# Changing a minibinder against the HepT-like domain-containing protein from Acidithiobacillus

Target sequence: MISRHPLFILLDKELNDIVRESNYLLSAQDALHKDLPAVHPQLDQIVYIAMASTIEKLYGGMEKCLQRIAANVDEFSPKGDSWHKDLIDQMEIATEDRPAVLSHDTANALHIFRAFRHRERNIYGSVLDRQRILALTEDALALLKAFRDDISKFERAMGEE

Starting binder, 92 residues: SKEKLERIKAELDQLVEILEFIRSIYAAGPPENNGIVAILDFMIKKVKEGRYEFLVEELKKVPVENPEHKYIVNLVIEFVEEIIKELEELAQ

Here is the predicted structure of the unmutated complex.
Amino acid sequence: MISRHPLFILLDKELNDIVRESNYLLSAQDALHKDLPAVHPQLDQIVYIAMASTIEKLYGGMEKCLQRIAANVDEFSPKGDSWHKDLIDQMEIATEDRPAVLSHDTANALHIFRAFRHRERNIYGSVLDRQRILALTEDALALLKAFRDDISKFERAMGEE
Amino acid sequence: SKEKLERIKAELDQLVEILEFIRSIYAAGPPENNGIVAILDFMIKKVKEGRYEFLVEELKKVPVENPEHKYIVNLVIEFVEEIIKELEELAQ
């Protein structure tokens, strides 16, 4: 089955990059908690922009990990206008050659963040998006933990062959 | 007052921290972000130098086509303008 040491090296590197990006998200939350006496709402808005940008990068990093698996294990990468969605769906399904990469819950959470990524205009100029960004921030950290656990389980299952 | 001046300095330090954070995100992105990275570097430098009025004047002149980048530039202009106003009040 897959015994591709280079694939797991790449996945580990990209997971480390994702963890680094998540630290930026924690830094943004910390900046909101350190709000100096209520002086300038512009600082808050800048932090929300940074949070939205980081959330998009976290999703992109997890998607790249899945693209690596699709290309190197399945030897099939989805194409066309819906390929982002099709990739997540492909990774949730076990094949003859591999177990499911993603749990159902992780796949569902990834679809929510995929939809957020396609709403780029919602993150600039809109104060109304703050509540969604706050909710997605907590969900993104939980998703990252679940994603790492799923990938670790997948890597272990593949190495046991 | 000295207390208000110390608070303004803390707010400017926080702004620099946020700008450096955003700069790192954009710098990791595609080449289309090179313009905003350069603008963020300029902002960070001028804030650290205390050149607040010059910074606002130059930011108002910079053509920024990307709406997200333009919004960030405008937020920084607004924040620094409030700082200038607070500093002018302290000088009176």

All structures and binding effects here were computed, and none was measured.

## Leucine 15 to glutamine, serine 24 to proline, glutamate 68 to threonine, isoleucine 83 to valine

In the starting binder, the first baseline, helix 1's Leu15 rested on target Leu43 and Ser24 grazed target Tyr24. On helix 4, Glu68 met target Tyr124 and Ile83 brushed target His40. Together, these changes tended to worsen predicted binding. The variant could not be placed reliably. A helix-breaking proline or a lost hydrophobic contact could be responsible, but neither was isolated.

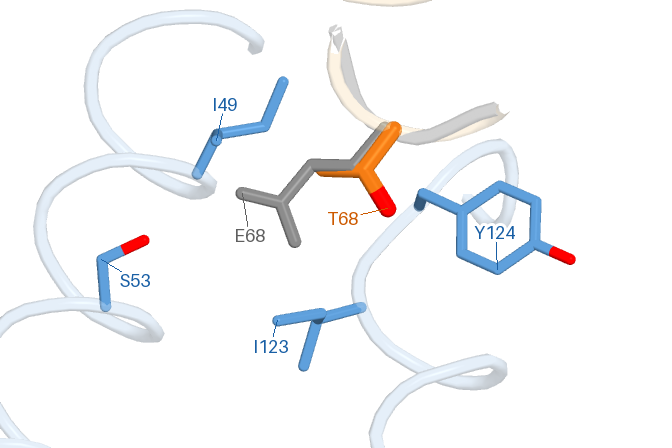
Glutamate 68 to threonine, overlaid on the earlier pose near target Ile123 and Tyr124, with the old side chain gray, the new orange and target residues blue. The close-ups each come from a single predicted structure, whose polar contacts are dashed; some don't hold up in repeat predictions, and the text doesn't count them.

## Isoleucine 25 to tryptophan

Binder Ile25, on helix 1, lay against target Lys57 and shared a backbone hydrogen bond with it. With tryptophan, the binder was predicted to bind less readily. Its position became uncertain, perhaps because the large ring did not fit this arrangement of the helix.

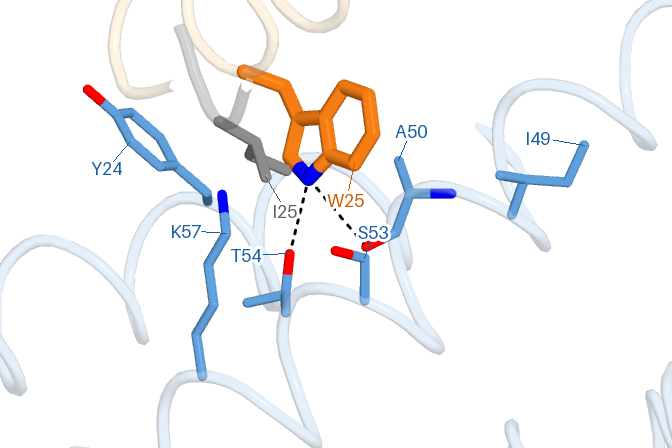
Isoleucine 25 to tryptophan, with target Tyr24, Ala50 and Lys57.

## Glutamate 82 to lysine

The binder's Glu82, on helix 4, touched His40 in a target loop. Bearing lysine, the binder bound less strongly in the prediction. No dependable pose emerged. A positive charge may suit the histidine less well than a carboxylate.

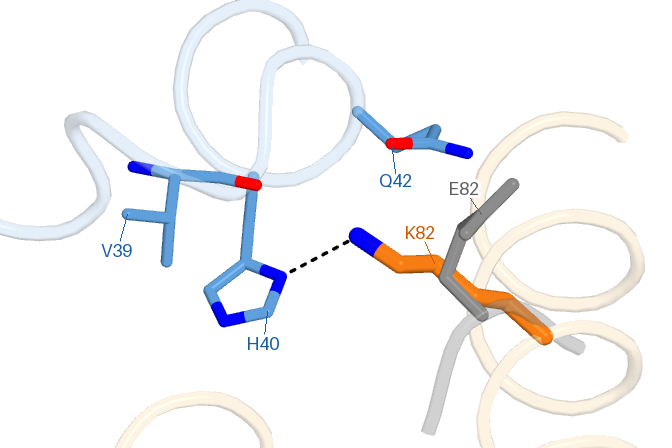
Glutamate 82 to lysine, with target Val39, His40 and Gln42.

## Glutamate 78 to threonine

One turn earlier, binder Glu78 hydrogen-bonded to target Gln42. Threonine tended to worsen computed binding and left the docking unresolved. It is probably too short to reach Gln42, and it is also a poorer helix former.

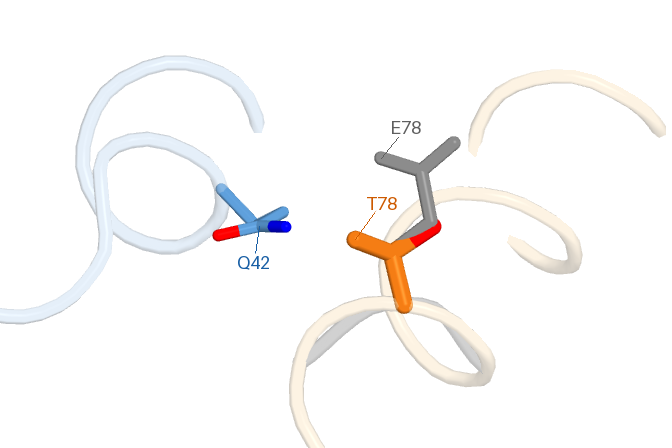
Glutamate 78 to threonine, overlaid on the earlier pose beside target Gln42.

## Glutamate 68 to glutamine

Binder Glu68 leaned on the target's loop residue Tyr124. Given glutamine, the binder was expected to bind much as before. Gln68 kept no lasting target contact, suggesting that neither the charge nor the contact mattered much here. The baseline kept glutamate.

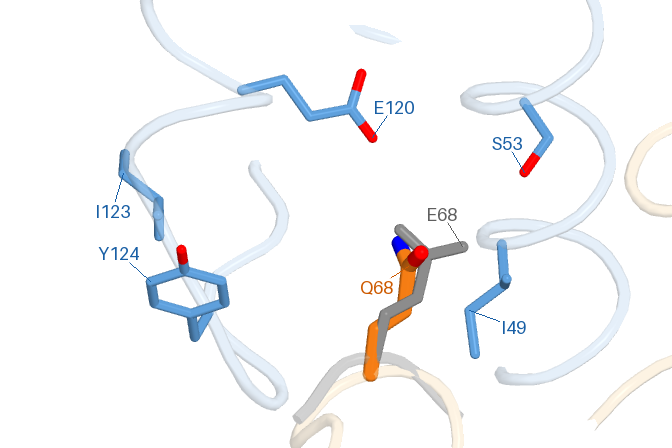
Glutamate 68 to glutamine, with target Ile49, Ile123 and Tyr124.

## Phenylalanine 79 to tryptophan

Binder Phe79, on helix 4, nestled against target His40, Gln42 and Leu43. The tryptophan variant had weaker predicted binding. It found no trustworthy placement, possibly because a double ring overfills a space that suits a single one.

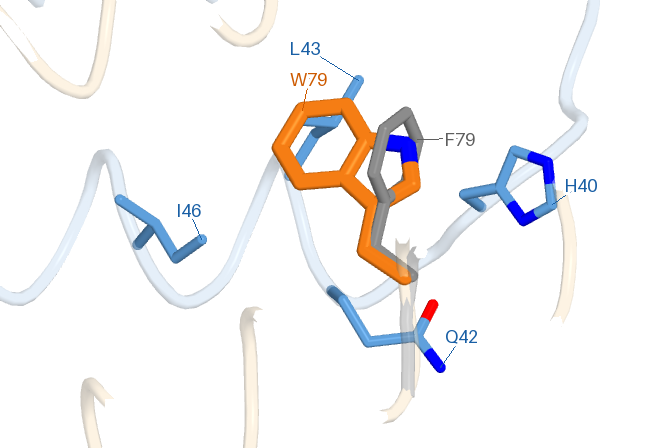
Phenylalanine 79 to tryptophan, overlaid on the earlier pose among target His40, Gln42 and Leu43.

## Glutamate 82 to glutamine

This change kept the shape of binder Glu82, beside target His40, but removed its charge. It tended to worsen modelled binding, and the pose was uncertain. Since both lysine and glutamine fell short, the carboxylate itself probably helps near the histidine.

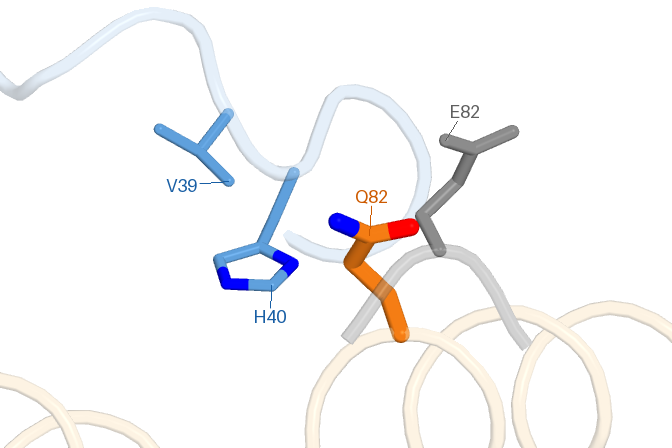
Glutamate 82 to glutamine, with target Val39 and His40.

## Serine 24 to arginine

The binder's Ser24 only skimmed the target's Tyr24. With arginine, predicted binding stayed about the same. Arg24 settled against that tyrosine and binder Glu68 reached target Ile49, while binder Arg7 and Glu78 lost their packing with target Pro37 and Gln42, respectively. Gains and losses may have cancelled, and serine stayed.

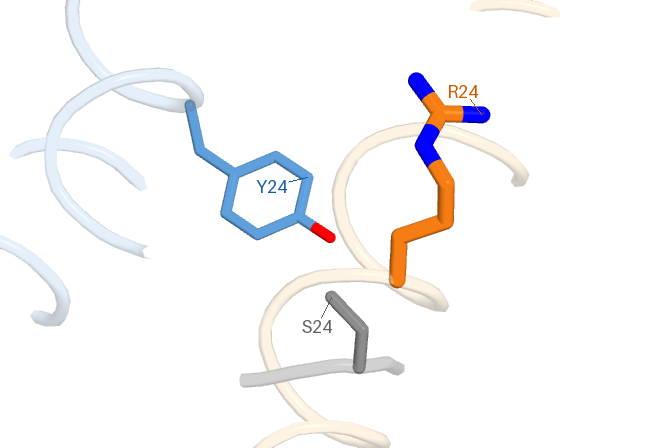
Serine 24 to arginine, with target Tyr24.

## Phenylalanine 21 to leucine

Binder Phe21, on helix 1, sat against target Tyr24, Ala28 and Ala50. Bearing leucine, the binder was predicted to bind far more strongly, and this became the baseline. Leu21 touched target Ser27 and Ala28, and binder Ile22 and Glu68 both gained contact with target Ile49. The smaller side chain probably let the helices seat more comfortably.

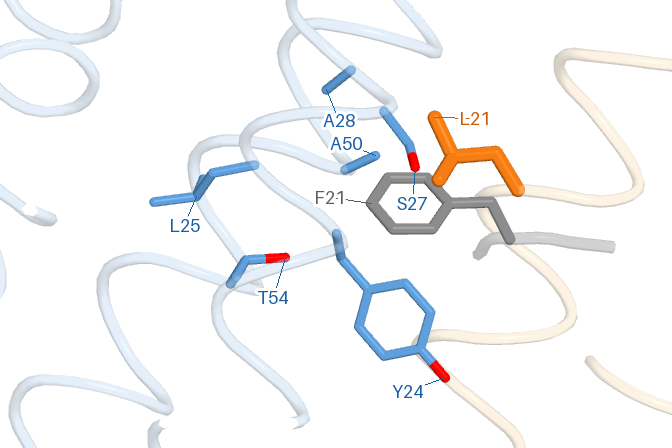
Phenylalanine 21 to leucine, with target Tyr24, Ser27, Ala28 and Ala50.

## Isoleucine 25 to phenylalanine

In the new baseline, binder Ile25 contacted target Tyr24 and Ala50. Phenylalanine worsened computed binding sharply. The ring lay on target Ser53 instead, and binder Leu21 traded target Ser27 for Ala50. Binder Gln14 lost target Leu43, and binder Glu17 lost its salt bridge to target Lys34. In this setting, the added bulk seems to have disturbed much of helix 1.

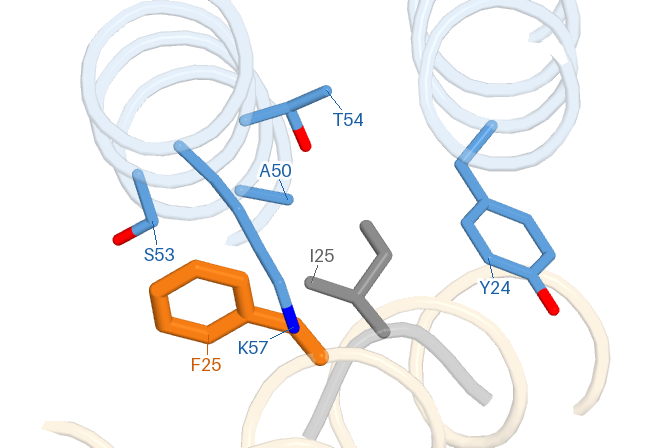
Isoleucine 25 to phenylalanine, with target Tyr24, Ala50 and Ser53.

## Isoleucine 18 to serine

Binder Ile18, on helix 1, covered the hydrophobic patch of target Leu43, Ile46 and Val47. With serine, the binder was predicted to bind far less readily. The pose shifted, with Ser18 touching target Val39 and Leu43 and hydrogen-bonding to the His40 backbone. Binder Gln14 moved to that same loop, binder Leu15 left Leu43, and the salt bridge to target Lys34 broke. Removing a hydrophobic anchor without a substitute likely let the helix slide.

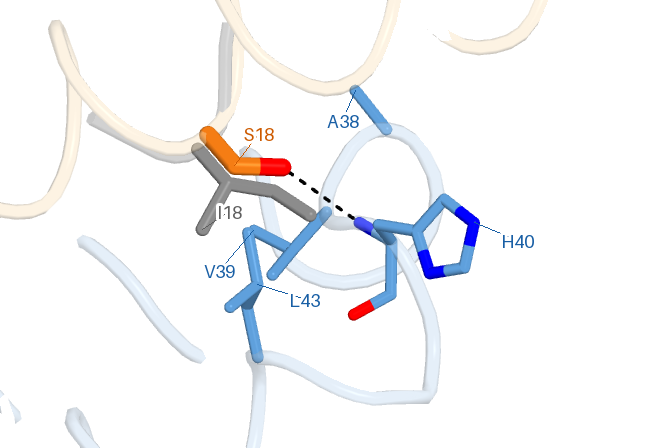
Isoleucine 18 to serine, with the old binder overlaid on the new pose near target Val39, His40 and Leu43.

## Glutamine 14 to leucine, isoleucine 18 to serine, isoleucine 25 to phenylalanine, glycine 50 to lysine

Binder Gln14, on helix 1, touched target Leu43 and hydrogen-bonded to the Ala31 backbone. Binder Ile18 covered the hydrophobic patch, Ile25 met target Tyr24 and Ala50, and Gly50, in a binder loop, had no persistent target contact. Bearing all four changes, the binder bound more strongly in the prediction and became the baseline.

Leu14 now lay on target Ala31, Leu43 and Val47. Ser18 hydrogen-bonded to target Tyr24, Phe25 rested on target Ser53 and Glu56, and Lys50 stayed clear. Binder Arg7, Glu11 and Leu15 gained target Leu36, Leu43 and Ile46, respectively, while Leu21 left target Ser27 and Ala28 and the Lys34 salt bridge disappeared.

Ser18 and Phe25 had each been very costly alone. Leu14 may have taken over the anchoring job, allowing an arrangement that suited both, but no variant isolated its contribution.

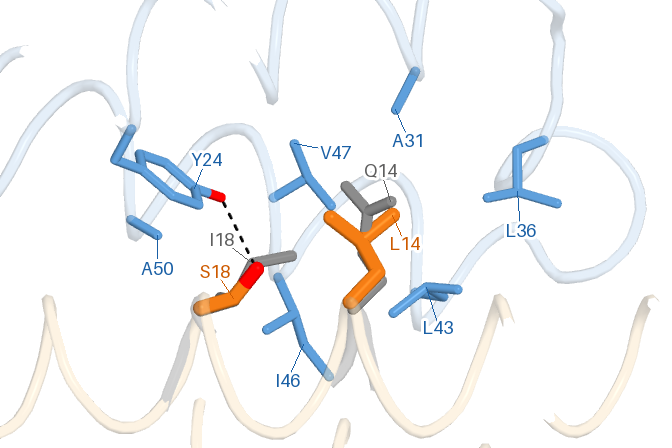
Glutamine 14 to leucine and isoleucine 18 to serine, with the old binder overlaid on the new pose near target Tyr24, Ala31, Leu43 and Val47.

## Tyrosine 71 to phenylalanine

Binder Tyr71, on helix 4, contacted target Gln45, Ile49 and Tyr124. Phenylalanine tended to leave predicted binding alone. It kept Gln45 and Ile49 but lost Tyr124, so the ring probably matters more than the hydroxyl. Tyrosine was retained.

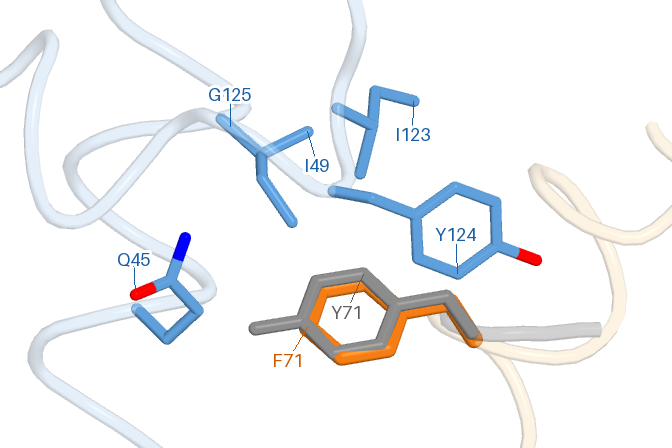
Tyrosine 71 to phenylalanine, with target Gln45, Ile49 and Tyr124.

## Glutamate 17 to glutamine

Binder Glu17, on helix 1, now lay against target Tyr24. With glutamine, the binder was expected to bind more readily, and the change joined the baseline. Gln17 touched the same tyrosine, so contacts do not explain the gain. With the Lys34 salt bridge already gone, a neutral amide may have been easier to bury than an unpaired charge.

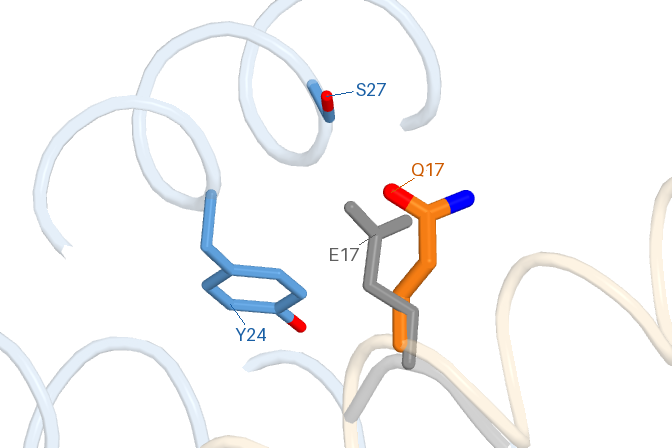
Glutamate 17 to glutamine, with target Tyr24 and Ser27.

## Isoleucine 72 to methionine

Binder Ile72, on helix 4, touched target Ile49 and Ile123. The methionine variant bound with about the same computed strength and was not adopted. Met72 held no consistent target contact, suggesting that this position contributes little directly.

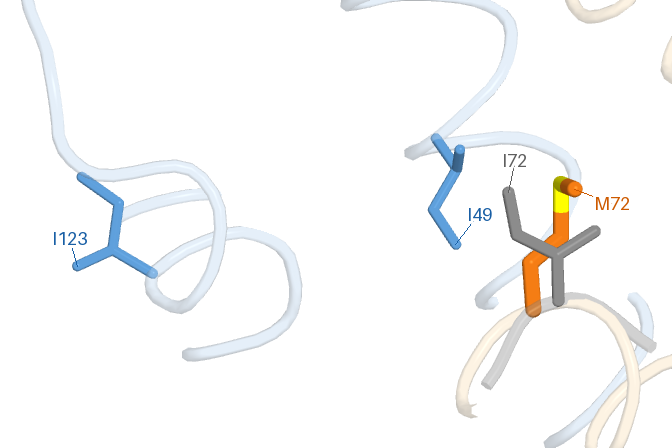
Isoleucine 72 to methionine, with target Ile49 and Ile123.

## Serine 18 to glutamine

Binder Ser18 sat against target Tyr24 and hydrogen-bonded to it. Glutamine made predicted binding much worse. Gln18 met target Val47 instead, while binder Leu14, Gln17 and Leu21 lost target Pro37, Tyr24 and Glu21, respectively. The longer side chain probably could not fit where serine had, leaving a polar amide against a hydrophobic surface.

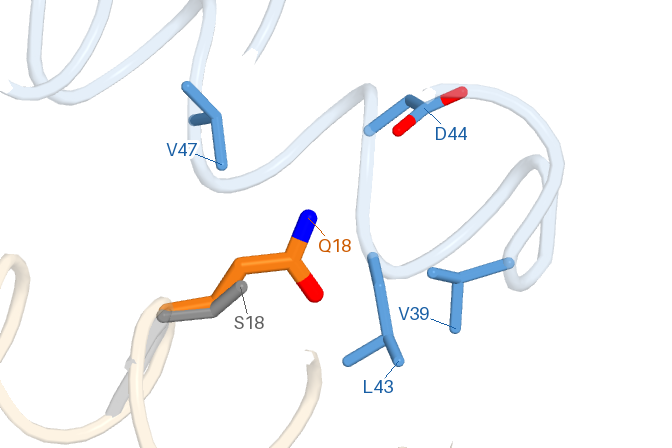
Serine 18 to glutamine, with the old binder overlaid on the new pose near target Leu43 and Val47.

## The final design and what the target wants

The best design was the glutamate 17 to glutamine variant, which also carried Leu14, Ser18, Leu21, Phe25 and Lys50. Its predicted binding far exceeded that of the starting binder, and its interface was modelled with confidence.

Final sequence: SKEKLERIKAELDLLVQSLELIRSFYAAGPPENNGIVAILDFMIKKVKEKRYEFLVEELKKVPVENPEHKYIVNLVIEFVEEIIKELEELAQ

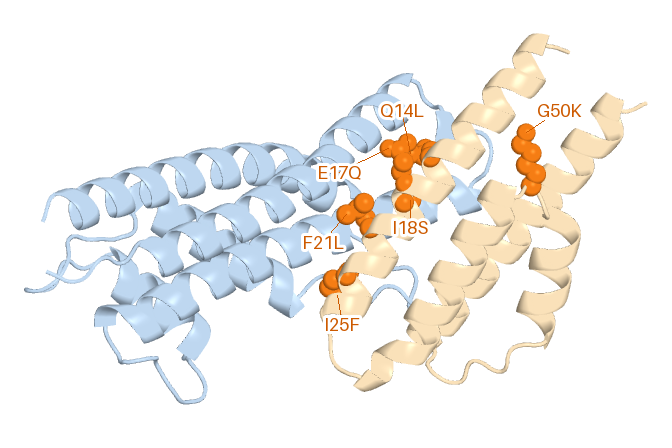
The whole final complex, with the target pale blue, the binder pale orange and side chains that differ from the start as orange spheres.

On binder helix 1, the predictions favor hydrophobic cover for target Leu43, Ile46 and Val47, supplied in the end by Leu14 and Leu15. Beside target Tyr24, they favor neutral Gln17, small hydrogen-bonding Ser18, and leucine over phenylalanine at 21. Ser18 and Phe25 were favored only as part of the combination with Leu14 and Lys50.

On binder helix 4, they favor keeping an aromatic ring at 71 against target Gln45 and Ile49, Glu78 beside target Gln42, and Phe79 and Glu82 at target His40. Binder positions 24, 68 and 72 tolerated the single changes tried.

The predictions argue against tryptophan at binder positions 25 or 79, threonine at 78, glutamine at 18, losing the negative charge at 82, and removing a hydrophobic anchor with nothing to take its place.